# Antibody mutations against a phage gp6-like head-tail connector protein

Target, phage gp6-like head-tail connector protein: MDEQTLQQLLSDLKDRLRITWNEEDEYLKKLIQRSETYLSELTNASFDFSKEEWPKEILLERCRYVYNNAGDEFERNFQHELSRLILHVAIGKVGVIRGGETVSGDVQ

Starting antibody Fv, numbered sequentially along each chain: VH: EVQLEQSGAELMKPGASVKISCKATGYNFLFRYMEWIKQRPGHSLEWIGEIHPLVGLTYYNEKVKGKVTFTADASSNTAYMQLSSLTSEDSAVYYCARGLFHSGYWGQGTTLTVSS VL: DIELTQSPATLSVTPGDSVSLSCRASQSVGGDLHWYQQKSHESPRLLIKYTDELASGIPSRFSGSGSGTDFTLSINSVETEDFGVYFCQQAKIYPLTFGGGTKLDIK

Folding the sequences together gives this model.
Amino acid sequence: MDEQTLQQLLSDLKDRLRITWNEEDEYLKKLIQRSETYLSELTNASFDFSKEEWPKEILLERCRYVYNNAGDEFERNFQHELSRLILHVAIGKVGVIRGGETVSGDVQ
Amino acid sequence: EVQLEQSGAELMKPGASVKISCKATGYNFLFRYMEWIKQRPGHSLEWIGEIHPLVGLTYYNEKVKGKVTFTADASSNTAYMQLSSLTSEDSAVYYCARGLFHSGYWGQGTTLTVSS
Amino acid sequence: DIELTQSPATLSVTPGDSVSLSCRASQSVGGDLHWYQQKSHESPRLLIKYTDELASGIPSRFSGSGSGTDFTLSINSVETEDFGVYFCQQAKIYPLTFGGGTKLDIK
């Protein structure tokens, strides 16, 4: 993701966590980037978090869970939201499937 | 703890079909891609393809198109790979592995021997 | 398909030596390159993901570097448990491909 989007997500995450100090900014940025990767690994998609509000909200909630040492609870608590996200990506409504040489893909 | 348990070794004749299973425990089976990888003796690892168990989306290496079929059964948390029209070139160890892009958890491998 | 060329094919070292293993891609894979270790009769084990990110449970003597087409796996002070075959793998462009491997042998 570009630097402008990362800075906006950092601001939004700090608001969500009620953090007013800057000493954790590098850690929070890394957390945002790892949570982006987490969503990409579930969906095979790259999201534009400056435009796609629904993936952005899921991203920020993932960050909040991991920040509060609750990362292992995220998938259980967000089971329905993650299932919907995966489905919507698969039918082309959210995100872009990661590029490369085409392989045969079938929905079963 | 994430575990992938594969079905046992298979001895098959040319022209037959075989179905290898991979049972997943310790995570939500529906949320992660399952990868299939082939390793022939004296050869490197070869990516066969992948399946997303929730949506049934499959991607195959073009080199194996028409030979391989992936399925997933959500009720048993088990992924399957079927190989058809077996030849001696299909003799290999086959792995299932969890994770899109990189695989952090691997099954123990299933040895397939195809001989006349 | 992206071809990954690993060098050297075999590297013989004494425990305590530091080593670097090379992986070169036929075209850019960005940072989408991962490293695995495979010991005799075992499944591969993920060491490094996304060029330089250590996988869970992997000792800090392992590190990764590079970008684009040239990548390096480094092992600082090789231990006897590190002997085996090392594979690089790219995930930028389908089909996913693996390098031919570098065998790390005891000298």

All structures and outcomes here are computed predictions, and none has been confirmed by experiment.

## The first and second heavy-chain loops

Q: In round 1, does swapping in heavy-chain R32L change the predicted hold on the target?

A: Yes, it is predicted to lose much of its hold, so the starting design remains the baseline. In CDR-H1, R32 lies against target L42 and forms a salt bridge with target E75. Leucine yields no reliable binding pose, perhaps because it lacks arginine's reach and charge.

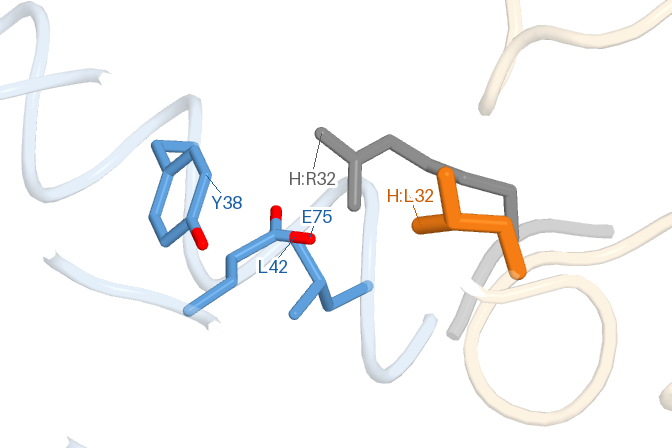
Heavy-chain R32L is overlaid on the baseline pose near target Y38, L42 and E75, with the old side chain gray, the new one orange and target residues blue. Throughout, dashed lines are the polar contacts of just the one model drawn; the text counts only contacts that most of the models share.

Q: Would heavy-chain Y33Q strengthen the modelled grip in round 2?

A: No, the modelled grip weakens, and the mutation is dropped. The CDR-H1 tyrosine rests against target N44. Glutamine hydrogen-bonds to N44 and to the backbone of target E41, but heavy-chain L100 loses contact with N44. The new bonds apparently cannot make up for the lost packing.

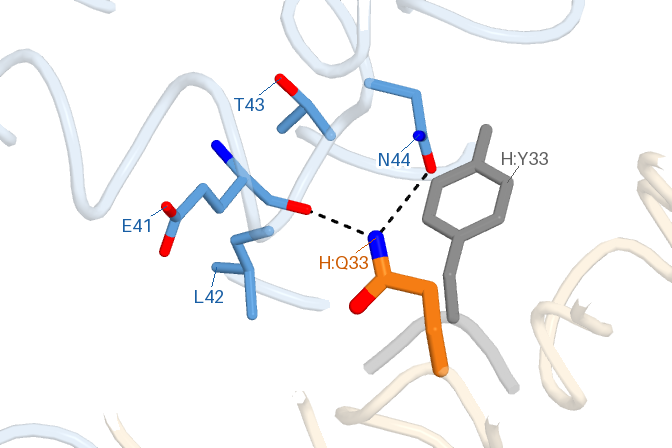
Heavy-chain Y33Q is shown with target E41, L42, T43 and N44.

Q: Could heavy-chain V55L, in round 3, weaken the interaction?

A: Yes, it is predicted to weaken it greatly, and valine stays. V55 in CDR-H2 meets L87 and A90 on a target helix, whereas the leucine variant cannot be placed with confidence. Both side chains are hydrophobic, so the longer, differently branched leucine may simply fit poorly.

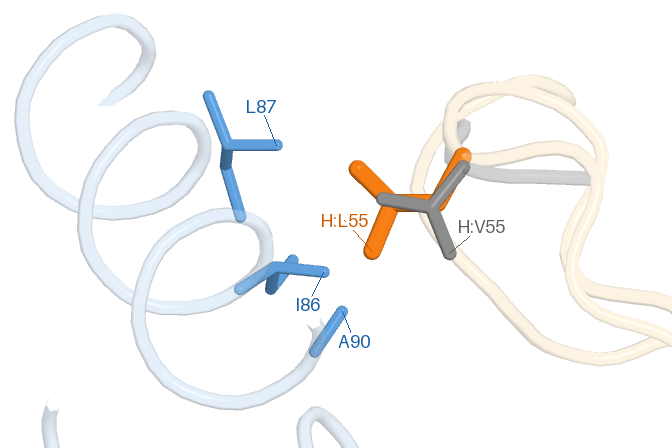
Heavy-chain V55L is overlaid on the baseline pose near target I86, L87 and A90.

Q: With heavy-chain H52K in round 4, does the antibody hold on any differently?

A: Yes, its computed hold is far weaker, and histidine is retained. H52 in CDR-H2 hydrogen-bonds to the backbone of target L42 while touching target I86. With lysine, no dependable pose emerges. A flexible, charged chain is probably a poor substitute for a compact ring that both bonds and packs.

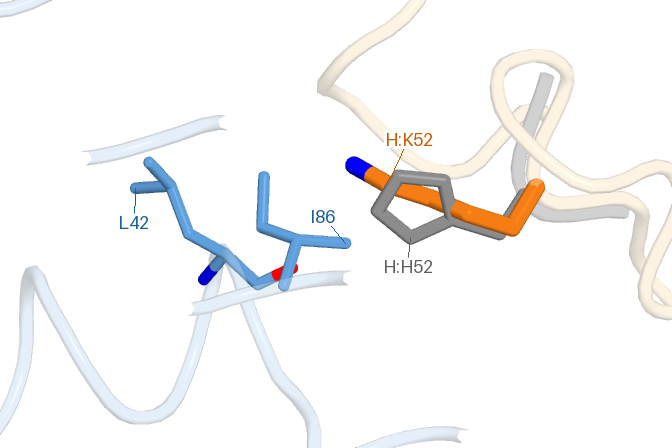
Heavy-chain H52K is overlaid on the baseline pose near target L42 and I86.

## Around the target's C-terminal tail and N44

Q: Would round 5's heavy-chain G56H tighten the grip?

A: No, predicted binding stays roughly where it was, as does the baseline. G56 in CDR-H2 only grazes D106, V107 and Q108 of the target's tail, and histidine finds no lasting contact. Elsewhere, the salt bridge between light-chain E53 and target R34 disappears at little apparent cost.

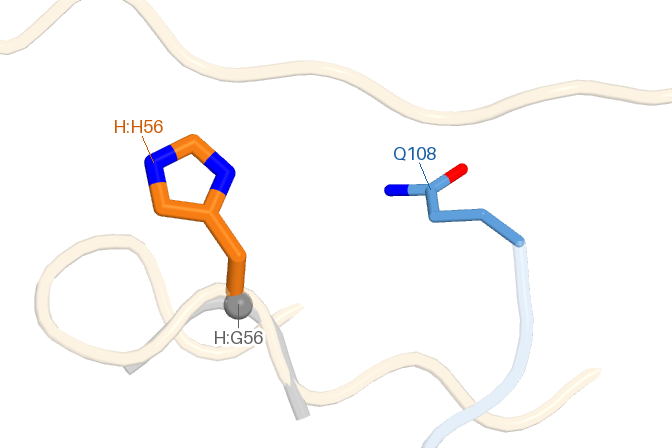
Heavy-chain G56H is shown with target Q108.

Q: Could light-chain Y94Q weaken the interaction in round 6?

A: Yes, a large loss is predicted, so tyrosine stays. Y94 in CDR-L3 hydrogen-bonds to target N44, and the glutamine variant has no trustworthy pose. Glutamine can form hydrogen bonds too, which suggests that the length or rigidity of tyrosine matters here.

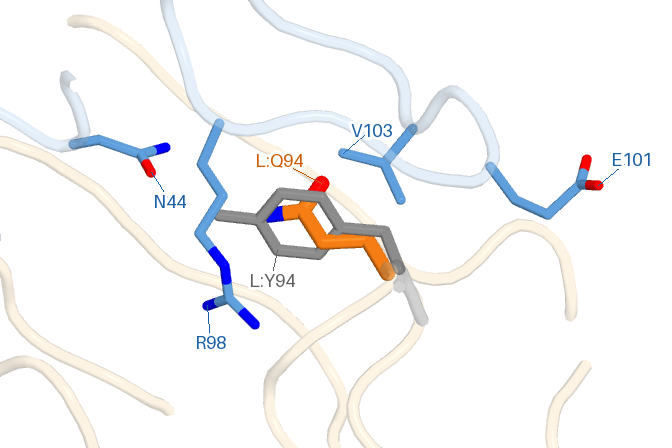
Light-chain Y94Q is overlaid on the baseline pose near target N44, R98, E101 and V103.

Q: If round 7 swaps in heavy-chain G56Y, does the hold change?

A: Not really; the modelled hold is much as before, and glycine remains. The pose shifts, but tyrosine turns glycine's faint touch on the target's tail into nothing steady. Like histidine, it seems to have no stable surface to engage.

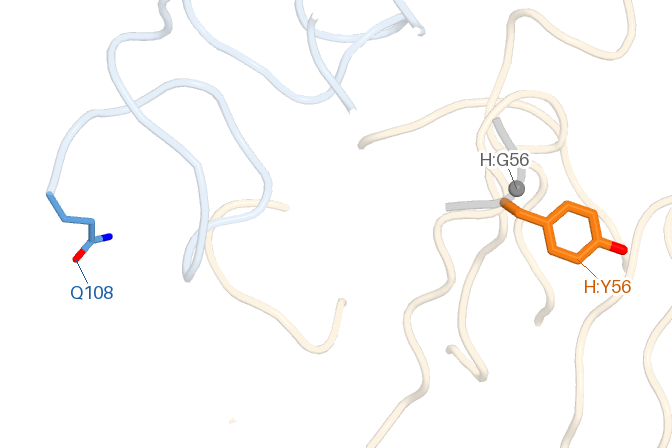
Heavy-chain G56Y is shown with target Q108.

## Along the target's helices

Q: Would heavy-chain L100Q strengthen the grip in round 8?

A: No, the predicted grip is much weaker, and the baseline stands. L100 in CDR-H3 nestles against target E41 and N44, while glutamine leaves the pose uncertain. Although these neighbours are polar, leucine's nonpolar bulk may suit the space beside them better than an amide does.

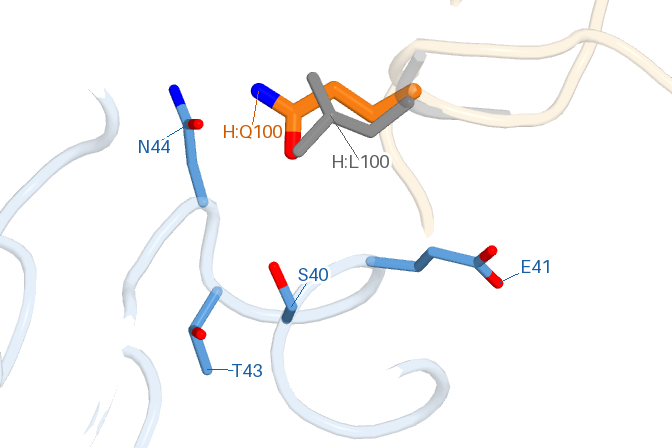
Heavy-chain L100Q is overlaid on the baseline pose near target S40, E41, T43 and N44.

Q: In round 9, could heavy-chain F31Q weaken the interaction?

A: Yes, it is expected to weaken it severely, and it is set aside. F31 in CDR-H1 spreads across target E75, Q79, L82, S83 and I86 along a helix. Glutamine gives no convincing pose, plausibly because this face needs the broad hydrophobic cover of a ring.

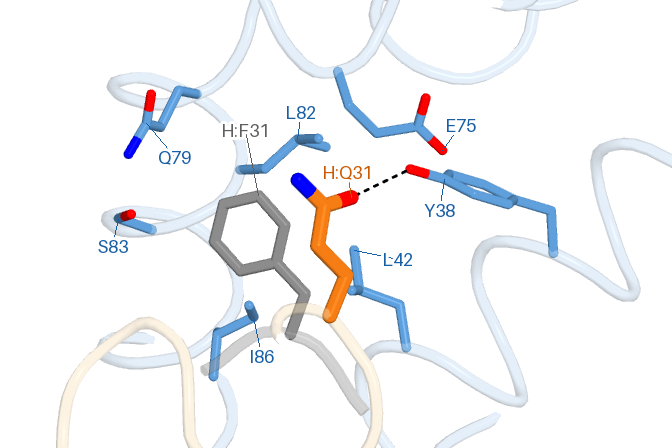
Heavy-chain F31Q is shown with target Y38, L42, E75, Q79, L82, S83 and I86.

## The third loops and their neighbours

Q: Does light-chain A91I, in round 10, make the antibody hold on any differently?

A: Yes, it is predicted to hold on better, and it becomes the baseline. A91 in CDR-L3 hydrogen-bonds through its backbone to target R98, which isoleucine merely brushes.

The pose shifts, however, and CDR-H1 rearranges its contacts. Heavy-chain N28 gains a hydrogen bond to target E75. Heavy-chain F31 leaves target S83 and I86 and picks up L42, while heavy-chain R32 gives up its E75 salt bridge and settles against target Y38. The benefit probably comes from this reseating, since isoleucine itself contributes so little contact.

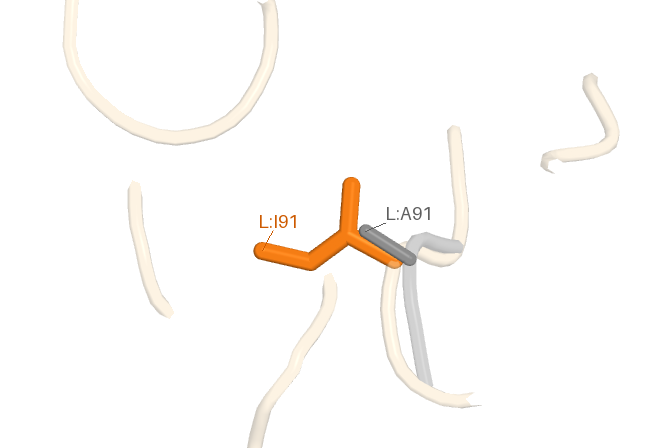
Light-chain A91I is shown with the earlier antibody overlaid on the new pose and no target residue close enough to draw.

Q: Would heavy-chain L54W strengthen the new baseline's grip in round 11?

A: No, the computed grip weakens sharply, and leucine stays. L54 in CDR-H2 touches target Q79 and S83. Tryptophan also reaches target L42, L82 and I86, and light-chain I91 gains a backbone hydrogen bond to target R98. Yet heavy-chain F31 loses target L82, and heavy-chain R32 loses target Y38. The large ring may crowd CDR-H1 off its patch.

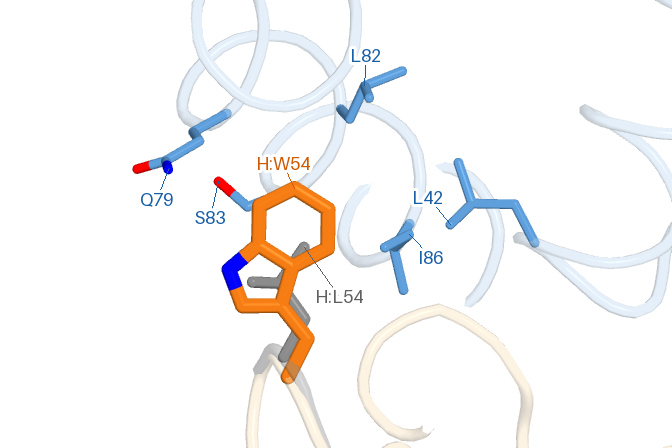
Heavy-chain L54W is shown with target L42, Q79, L82, S83 and I86.

Q: Could round 12's heavy-chain H102F weaken the interaction?

A: Unlikely; predicted binding is similar, and the baseline is unchanged. H102 in CDR-H3 lies against target S40 and E41, hydrogen-bonding to S40. Phenylalanine gives up that bond but extends the packing to target N44 and R98.

As the pose shifts, heavy-chain L57 and Y59 meet target G105 and V103, respectively, and light-chain Y50 meets target R98. Light-chain D32 loses its hydrogen bond to the backbone of target G99. The gains and losses seem to cancel.

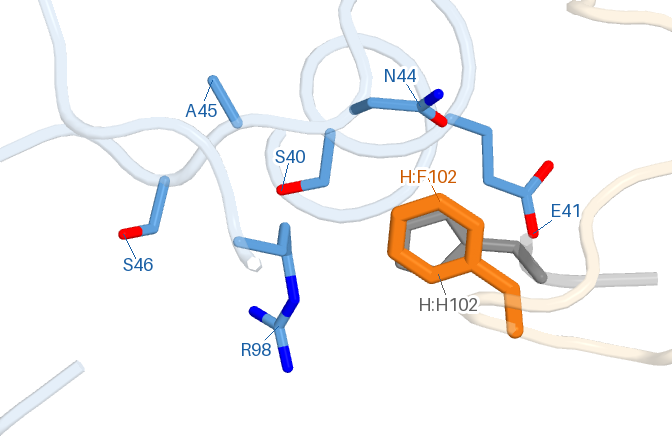
Heavy-chain H102F is shown with target S40, E41, N44, A45, S46 and R98.

Q: If light-chain K92A is swapped in for round 13, is the hold any different?

A: Yes, the predicted hold improves, and K92A joins A91I in the baseline. At this CDR-L3 position, lysine and alanine alike only skim target R98 and G99, so the contacts do not explain the gain. Removing a positive charge near the target's arginine might ease repulsion.

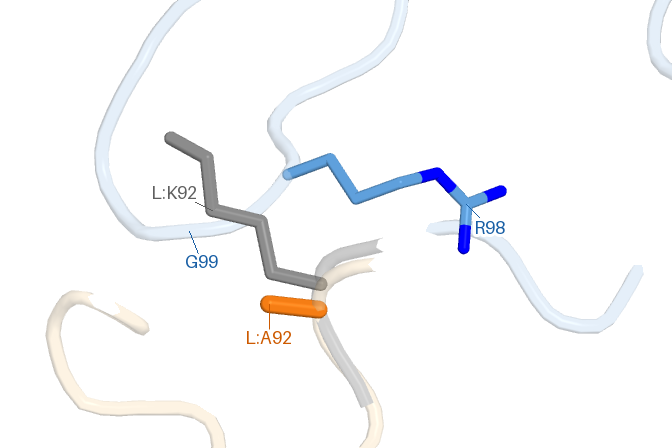
Light-chain K92A is shown with target R98 and G99.

## Near target E75 and E41

Q: Would heavy-chain F31R strengthen the grip in round 14?

A: No, it weakens the modelled grip and is not carried forward. F31 now covers target L42, E75, Q79 and L82. Arginine still touches L42 and forms a salt bridge with E75, but lets go of Q79 and L82. Heavy-chain R32 loses target Y38 and heavy-chain L54 loses target Q79 and S83, although heavy-chain L57 gains target A90. As with glutamine, a polar side chain seems unable to replace the ring's packing.

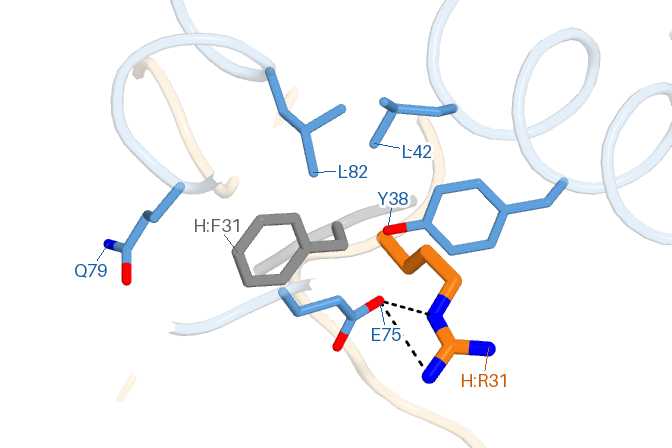
Heavy-chain F31R is shown with target Y38, L42, E75, Q79 and L82.

Q: Could heavy-chain S103P weaken the interaction in round 15?

A: Unlikely; it is predicted to stay similar, and serine is retained. S103 in CDR-H3 hydrogen-bonds to target E41, whereas proline has no persistent target contact. That bond appears dispensable, perhaps because other antibody residues also engage E41.

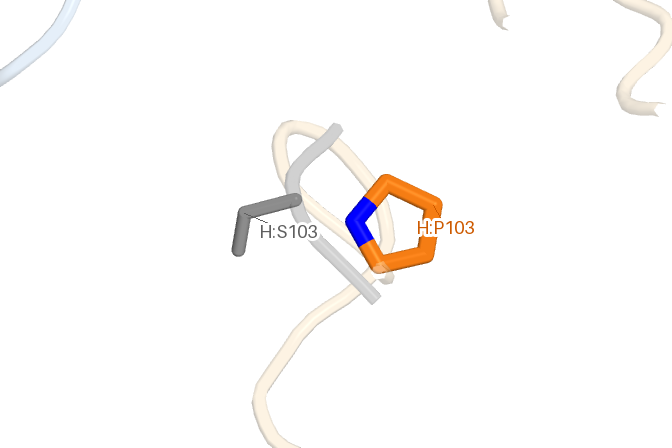
Heavy-chain S103P is shown with the earlier antibody overlaid on the new pose and no target residue close enough to draw.

## What the target asks of a binder

The best design carries light-chain A91I and K92A. Its interface is modelled with confidence, and it is predicted to bind far better than the starting antibody.

Final sequence: VH: EVQLEQSGAELMKPGASVKISCKATGYNFLFRYMEWIKQRPGHSLEWIGEIHPLVGLTYYNEKVKGKVTFTADASSNTAYMQLSSLTSEDSAVYYCARGLFHSGYWGQGTTLTVSS VL: DIELTQSPATLSVTPGDSVSLSCRASQSVGGDLHWYQQKSHESPRLLIKYTDELASGIPSRFSGSGSGTDFTLSINSVETEDFGVYFCQQIAIYPLTFGGGTKLDIK

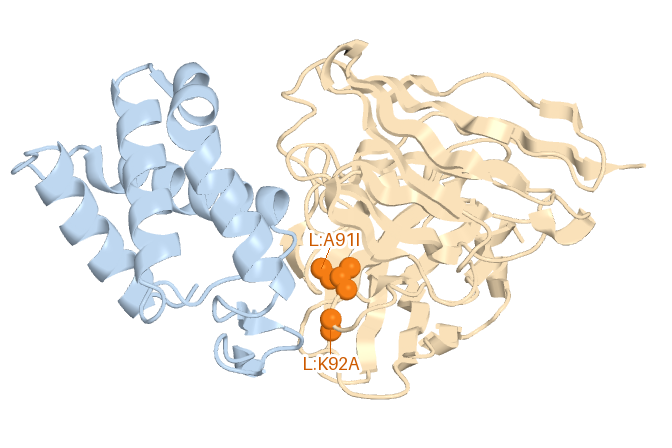
The final complex has the target in pale blue, the antibody in pale orange and the side chains that differ from the start as orange spheres.

On the target's helical face, the predictions favor closely fitted packing. They prefer aromatic heavy-chain F31 over target L42, E75, Q79 and L82, with modestly sized heavy-chain L54 and V55 along the stretch from target Q79 to L87. Heavy-chain H52 supplies a ring that bonds to the backbone of target L42 and packs against I86.

Around target E41 and N44, they favor positive charge and aromatic support. In the final model, heavy-chain R32 and R98 form salt bridges with E41. Heavy-chain Y33 and F101 flank N44, and heavy-chain E35 and E50 hydrogen-bond to it. Heavy-chain L100 and light-chain Y94 also fare much better than glutamine, though both were tested only in the starting pose.

Near target R98, the predictions favor uncharged isoleucine and alanine at light-chain 91 and 92, despite their scant contact. Heavy-chain 56, 102 and 103 tolerate the replacements tried, without gain. The predictions argue against enlarging heavy-chain 54 or 55, replacing heavy-chain R32 with leucine or H52 with lysine, and trading well-seated rings for flexible polar side chains, even when these add a hydrogen bond or salt bridge.